The target is a DUF1330 domain-containing protein from Streptomyces.

Target sequence: MFYALNMFDVVDLEKYLAYFRRLPEVAPRYGGRMAAFGRFRDNVAGDLAPRQVLFLVEWDSEEAFNRFRDDPELADLHPLRESGTASYVWQTFDGSDMSDPTDVSLEDVLAVLKP

Starting minibinder sequence: MSEAARQLALYAGFTALLMAIYLQQQAGGDEEVAVQVIIEYEEDPDEEYEEGFEIYEDENGNLVYTERMRAPGHIVTIRVKPANENDEDYVRYR

This is the structural model for those sequences.
């Protein structure tokens, strides 16, 4: 499991929707799926300036995410995201799938903790 | 719930959030807004099906997002629009 955190402001809704509407078809082909989304509420602590939107994506692996990010066949897609948004944060995290706790083992928990 | 149904719900919900942000920006940023999400399922129609999305202005001048997509065994239509005071099943954003 590999997570890509997206946080951003929306500055051109039509441009961003043109990008986003393609994700239901495109993201699964690259092993990606939406994990969560949210709207800014409050900055409880820290120096990072707030963004309006939280958009969290799960990827099968770092390689899967890198293929989505770097594939020339998607070269027309990323400019839509970039032109529709501002203050974009795109950060990645290692993780584990614990969505079914009856199948979660100690090894699964330790895998999240090991580099 | 199937992973496909979960993804559809997430996409519909995220679209509603984006619409709410847009509506608040048009209203000057301080207004509470409400957004209605309508998800309709229909049995797979014949070959005349259209996939795609559309943004249009409804009879009341409200911006509406509509997307139609094929899922296994179904055609799914998602409509996201501003909620009226008489609508049911809407989400409020502050």

Every structure and binding outcome here is predicted by computation, and none is measured.

Is Val91Glu, in a binder loop, predicted to be a gain-of-affinity mutation? Yes, computed affinity improves. Neither valine nor glutamate keeps a lasting contact with the target, so the gain has no obvious local cause. Elsewhere, binder Tyr11 trades target Leu23 and Met34 for Arg21, binder Ile21 reaches target Arg39, and binder Gln7 leaves target Arg33. This mutant becomes the baseline.

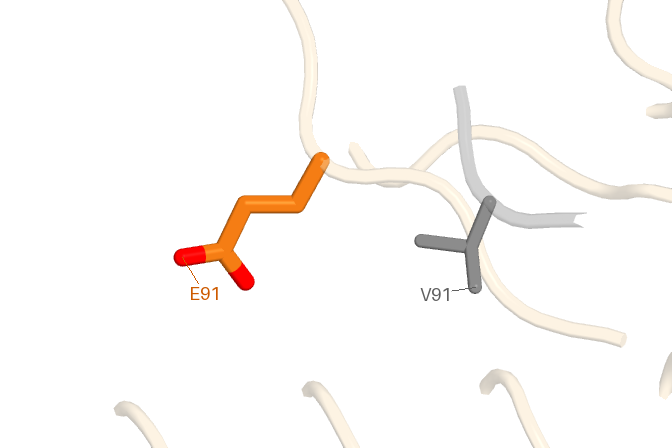
Val91Glu, with the old binder laid onto the new pose, the old side chain gray and the new one orange; target residues, blue in close-ups, are too distant to appear. Each close-up shows one of several predicted models, with close polar atoms joined by dashes; only those that persist from model to model count as bonds in the text.

How would binding shift if the binder took on Gln7Tyr and Ile21Leu in its first helix? It is predicted to weaken. Tyrosine rests against target Pro24 and Met34 but gives up the glutamine's hydrogen bond to the Met34 backbone. Leucine keeps target Arg39 and loses Gln52. Binder Arg6 also loses its bond to the backbone of target Ala35, so the new packing may be poor compensation for lost hydrogen bonds. We keep neither mutation.

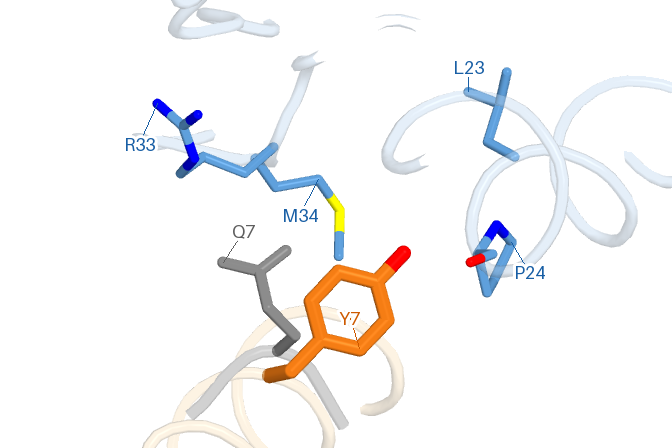
Gln7Tyr with target Leu23, Pro24, Arg33 and Met34.

Would the mutant carrying Phe14Tyr and Gln25Leu, both in the first helix, be a stronger or a weaker candidate? Weaker, the prediction says. Binder Phe14 sits in a hydrophobic patch, where tyrosine retains target Phe20, Met34 and Phe37 but loses Tyr16, Val53 and Phe55. A hydroxyl is plausibly unwelcome in such oily surroundings, although binder Leu25, now lying against target Gln52, could share the blame. The baseline stands.

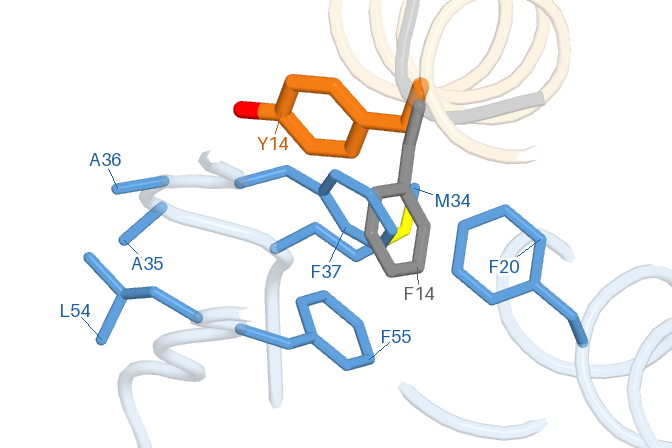
Phe14Tyr among target residues including Phe20, Met34, Phe37 and Phe55.

Relative to the baseline, is the Gly13Ala mutant a tighter or a looser binder? Looser, as modelled. The added methyl turns a glancing approach to target Phe37 into real packing, but the neighbouring binder Phe14 loses target Tyr16 and Met34. Alanine usually suits a helix better than glycine, yet here the lack of a side chain may let the first helix sit closer to the target. Glycine stays.

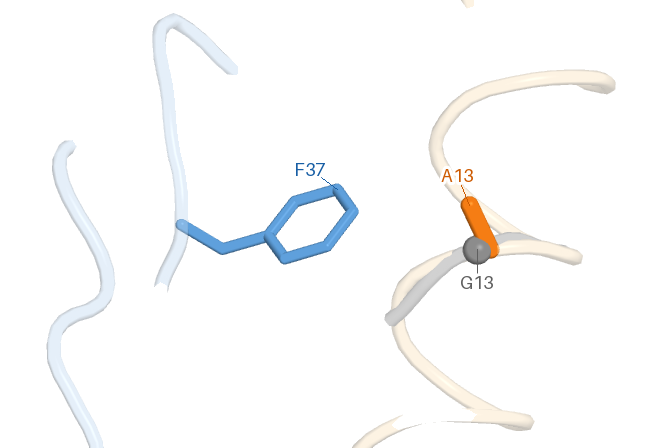
Gly13Ala beside target Phe37.

Would you say Glu3Gln, early in the first helix, makes a better or a worse binder? Neither; predicted binding stays comparable. Both side chains only graze target Arg33, which suggests that the negative charge contributes little. Binder Arg6 loses a hydrogen bond to the backbone of target Met34 without evident cost. The baseline is unchanged.

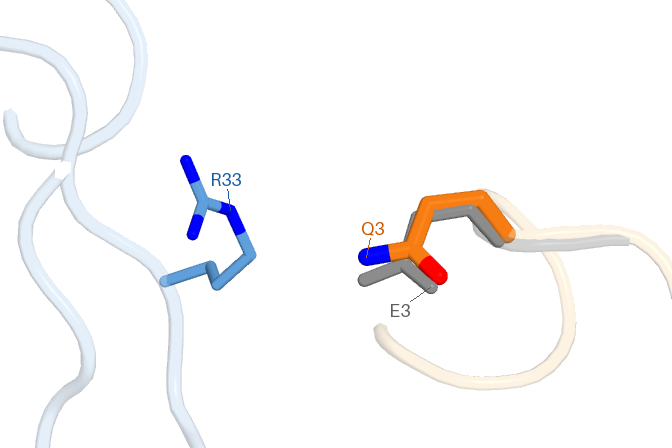
Glu3Gln near target Arg33.

What happens when the binder carries Glu40Val and Pro72Phe? Predicted binding improves greatly. Binder position 72 lies in a loop, where proline makes no lasting contact but phenylalanine reaches target Pro24 and Pro28. Aromatic rings stack well against prolines, making this a likely source of the gain. Position 40, in the binder's first strand, stays off the interface, though an indirect contribution is possible. Binder Tyr11 also returns to target Leu23 and Met34. Both mutations join the baseline.

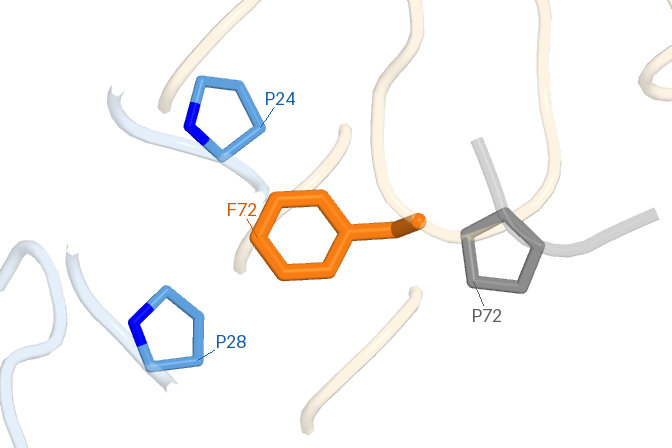
Pro72Phe with target Pro24 and Pro28, the old binder laid onto the new pose.

Do Glu3Leu in the first helix and Glu51Ala in a loop bring a gain of affinity? No, computed affinity is about the same. Leucine drops the faint contact with target Arg33, and alanine scarcely reaches target Arg21, against which binder Glu51 lies. Neither glutamate appears essential, but we carry neither mutation forward.

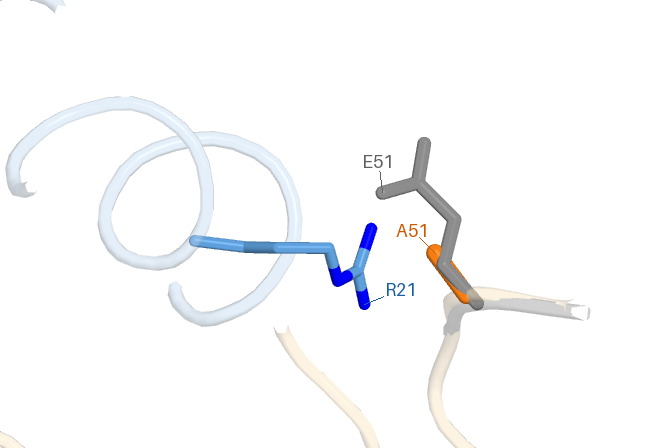
Glu51Ala beside target Arg21.

How would binding shift with Leu17Arg in the first helix and Met69Arg in the third strand? It is expected to weaken sharply. Binder Leu17 covers target Phe37, Gly38 and Arg39, while arginine keeps only Phe37. Binder Arg69 hydrogen-bonds to the backbone of target Arg21, but replaces the methionine's packing there with a close pair of like charges. Positive charge near the target's arginines is a plausible problem at either site. The baseline stands.

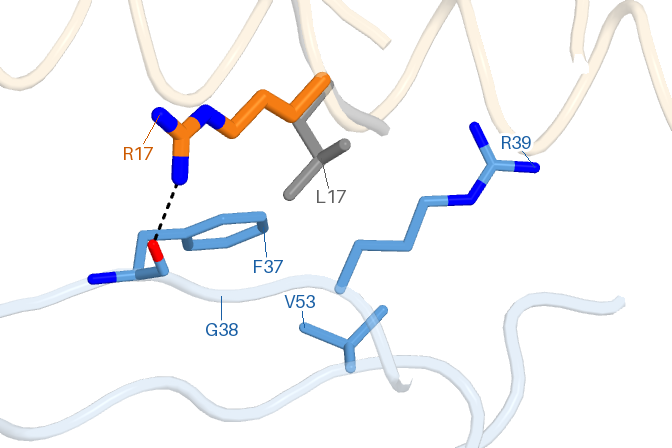
Leu17Arg with target Phe37, Gly38, Arg39 and Val53.

Would Leu10Arg with Phe53Ile make a stronger or a weaker candidate? Much weaker, by prediction. In the binder's first helix, Arg10 gains a hydrogen bond to the backbone of target Met34 but loses the leucine's contact with Phe37. In its second strand, Ile53 keeps target Leu17 and exchanges Leu13 and Glu14 for Arg21. A charge on a hydrophobic surface and the loss of a broad ring could each be costly. We discard both.

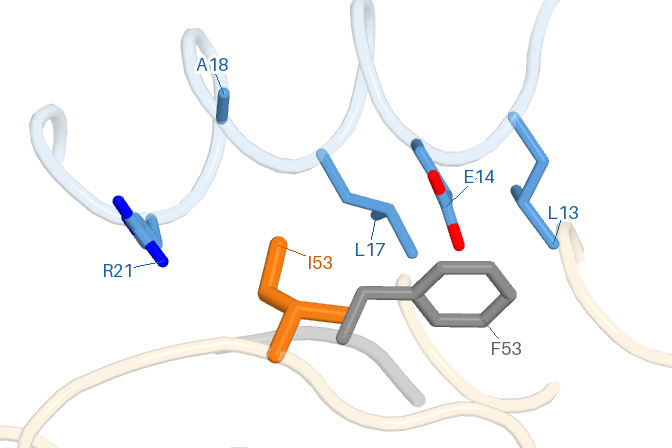
Phe53Ile with target Leu13, Glu14, Leu17, Ala18 and Arg21.

Against the baseline, is the mutant with Phe14Met and Phe72Gly tighter or looser? Far looser, as computed. Methionine holds target Phe20, Met34 and Phe37 but lets go of Phe8, Val53 and Phe55, perhaps because a slender chain cannot fill the space of a ring. Glycine abandons target Pro24 and Pro28. The binder also shifts on the target, and we cannot divide the loss between the mutations. Both phenylalanines stay.

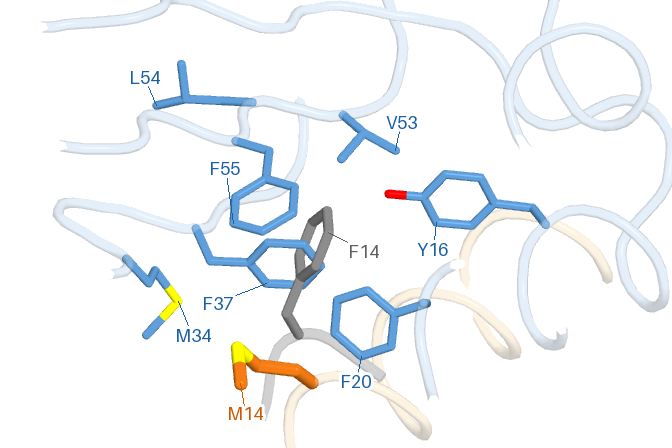
Phe14Met among target residues including Phe20, Met34, Phe37, Val53 and Phe55.

Can you judge whether Arg6Ala and Ile21Asn, both in the first helix, make a better or a worse binder? A much worse one is predicted. Alanine cannot supply the arginine's hydrogen bond to the backbone of target Ala35. Asparagine stays against target Arg39 and hydrogen-bonds to Gln52, where isoleucine offers nonpolar packing. The new bond apparently fails to offset what the pair removes, and the baseline holds.

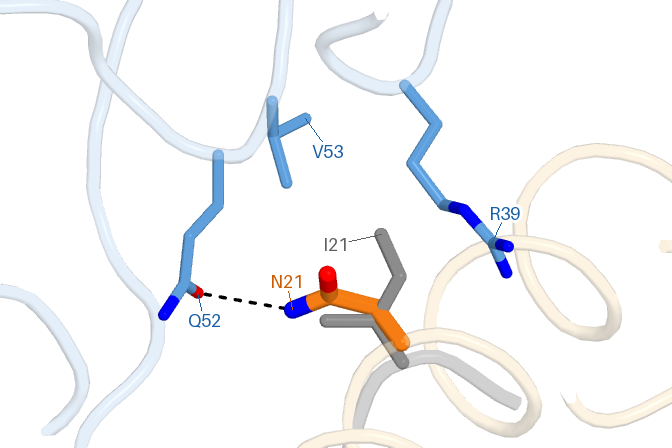
Ile21Asn with target Arg39, Gln52 and Val53.

What happens to binding with Phe53Pro and Phe72Met? It deteriorates severely in the model. Proline gives up target Leu13, Glu14 and Leu17 and only brushes Arg21; lacking a backbone amide hydrogen, it may also disturb the binder's second strand. Methionine, although hydrophobic, finds no stable hold on target Pro24 or Pro28. Either loss could matter, and neither mutation is kept.

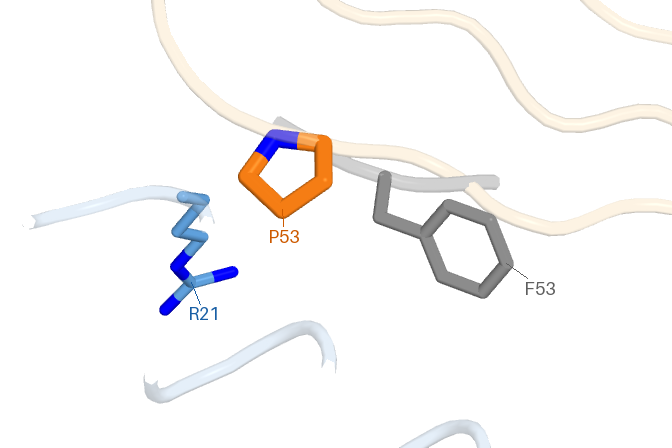
Phe53Pro near target Arg21, the old binder laid onto the new pose.

Is Tyr22Phe, in the first helix, a gain-of-affinity mutation? No, predicted affinity is essentially unchanged. Either ring lies against target Val10, Val11 and Leu13. Since only the hydroxyl is removed, we can infer that the ring provides the useful contact here. The baseline keeps its tyrosine.

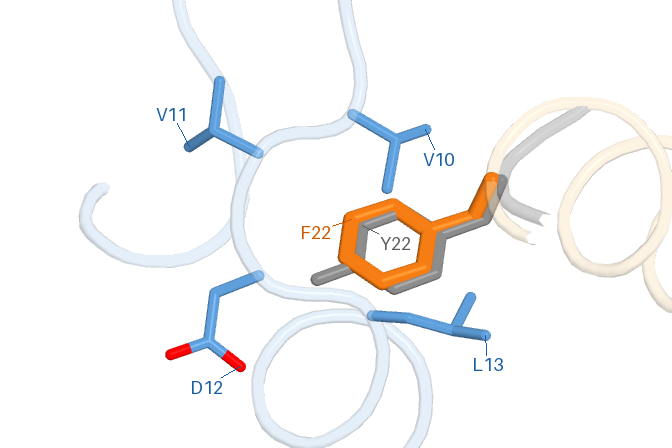
Tyr22Phe with target Val10, Val11, Asp12 and Leu13.

How would binding shift if the first helix took on Arg6Glu? It is predicted to weaken greatly. Arginine can donate a hydrogen bond to a backbone carbonyl and glutamate cannot, so the link to target Ala35 disappears. A new salt bridge between binder Glu3 and target Arg33 does not rescue the mutant. Losing the backbone bond would also fit the earlier pair containing Arg6Ala, though reversing the charge may add to the cost. Arginine stays.

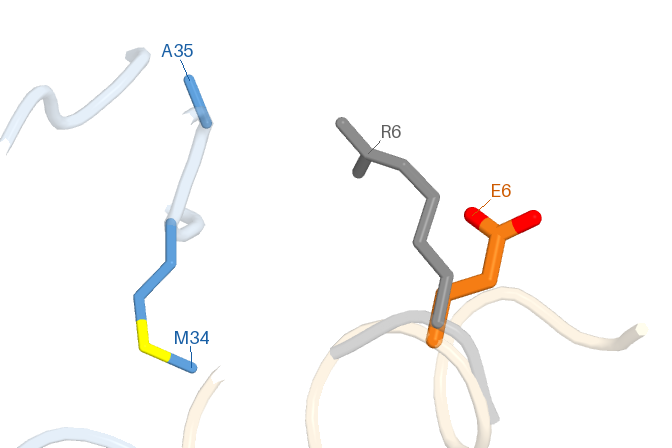
Arg6Glu with target Met34 and Ala35.

Would Gly52Ser in a loop and Arg68Glu in the third strand give a stronger or a weaker candidate? Far weaker, the model suggests. The original residues only skim target Arg21 and their replacements make no lasting contact, which hardly explains so large a drop. Farther away, binder Leu18 leaves target Val53, binder Tyr22 leaves target Val10, and binder Gln25 loses its hydrogen bond to target Gln52. The effect may be indirect. We keep the baseline.

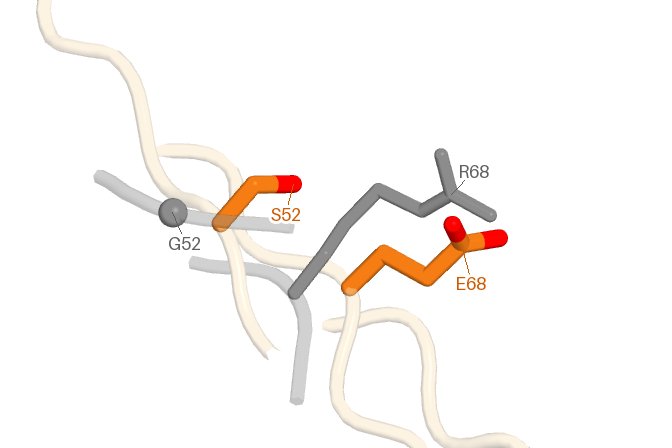
Gly52Ser and Arg68Glu, the old binder laid onto the new pose, with no target residue near enough to draw.

Compared with the baseline, is the mutant with Ile21Trp and Gln25Leu in the first helix tighter or looser? Looser, by prediction. Tryptophan keeps target Gln52 and trades Arg39 for Val53. Leucine cannot form the glutamine's hydrogen bonds to target Gln52 and the Val10 backbone. Both mutants containing Gln25Leu fare worse, consistent with a preference for a polar residue, though neither isolates it. We set this pair aside.

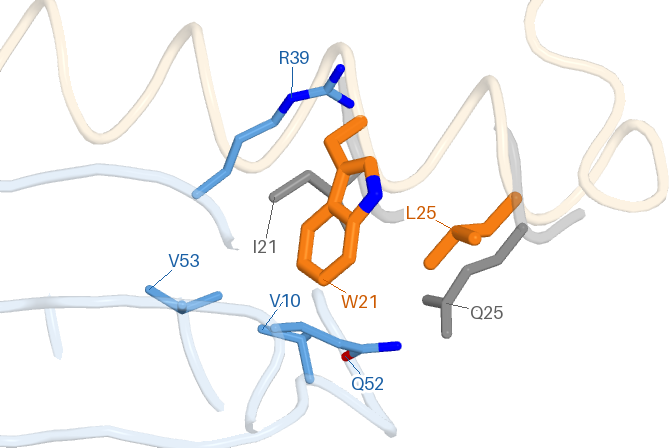
Ile21Trp and Gln25Leu with target Val10, Arg39, Gln52 and Val53.

Would you expect Ile21Gln with Phe53Tyr to make a better or a worse binder? Much worse, as computed. On the first helix, glutamine only grazes target Arg39, Gln52 and Val53. On the second strand, tyrosine leaves target Leu13, Glu14 and Leu17 for Arg21. Each mutation adds polarity where a nonpolar side chain fits closely, which may explain the loss. Neither is retained.

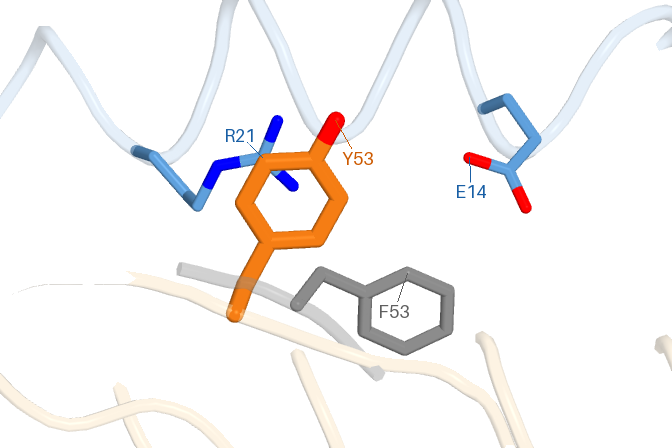
Phe53Tyr with target Glu14 and Arg21, the old binder laid onto the new pose.

What happens when the binder carries Tyr11Phe and Phe72Gly? Predicted binding deteriorates greatly. In the binder's first helix, Phe11 keeps target Phe20 and Pro24 but exchanges Leu23 and Met34 for Arg21. The glycine again leaves target Pro24 and Pro28. Every mutant that removes binder Phe72 suffers heavily, so suspicion falls there, although each carries another mutation too. The baseline stands.

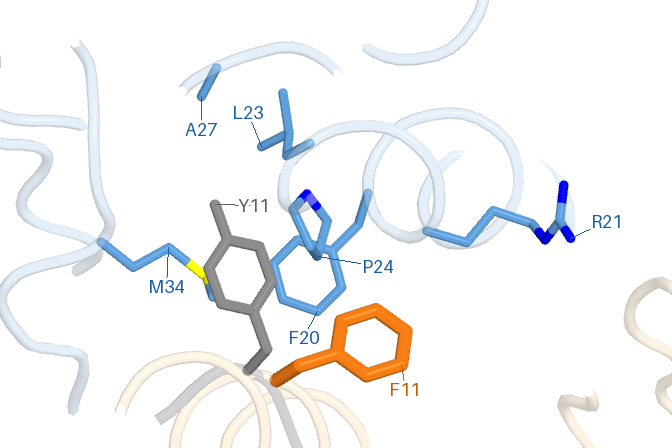
Tyr11Phe with target Phe20, Arg21, Leu23, Pro24, Ala27 and Met34.

The best design overall carries Glu40Val, Pro72Phe and Val91Glu. It is predicted to bind far better than the starting design, and its interface is modelled with confidence.

Final sequence: MSEAARQLALYAGFTALLMAIYLQQQAGGDEEVAVQVIIVYEEDPDEEYEEGFEIYEDENGNLVYTERMRAFGHIVTIRVKPANENDEDYERYR

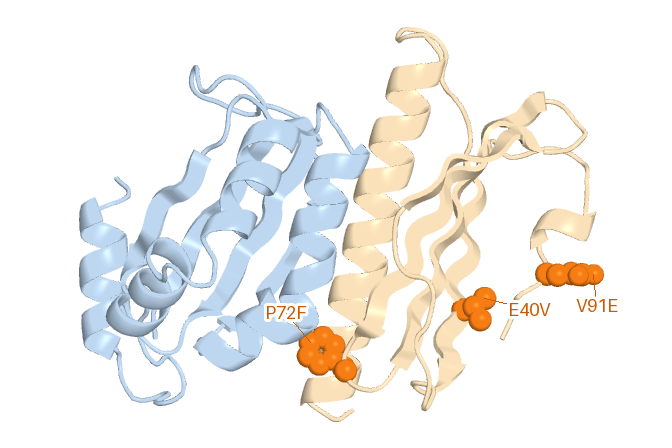
The whole final complex, with the target pale blue, the binder pale orange, and the side chains from Glu40Val, Pro72Phe and Val91Glu as orange spheres.

So what does this target want from a binder? The predictions favor a helix with a closely fitting hydrophobic face. Binder Phe14 sits among target Phe8, Phe20, Met34, Phe37, Val53 and Phe55, flanked by the binder's Leu10, Tyr11, Leu17, Leu18 and Ile21. Glycine is preferred to alanine at binder position 13, while tyrosine and phenylalanine serve equally at 22. Toward the ends of this face, the models favor hydrogen bonds to the target backbone: from binder Arg6 to target Ala35 most clearly, and more tentatively from binder Gln7 and Gln25 to target Met34 and Val10, respectively.

Beyond the helix, they favor phenylalanine at binder position 53, against target Leu13, Glu14 and Leu17, and at 72, against target Pro24 and Pro28. Binder positions 3 and 51 look tolerant. Single mutations argue against glutamate at 6 and added bulk at 13. Paired mutations, where blame is less certain, argue against arginine at 10, 17 or 69, against changing Gly52 and Arg68 together, and against giving up the binder's Ile21, Gln25 or its phenylalanines at 14, 53 and 72.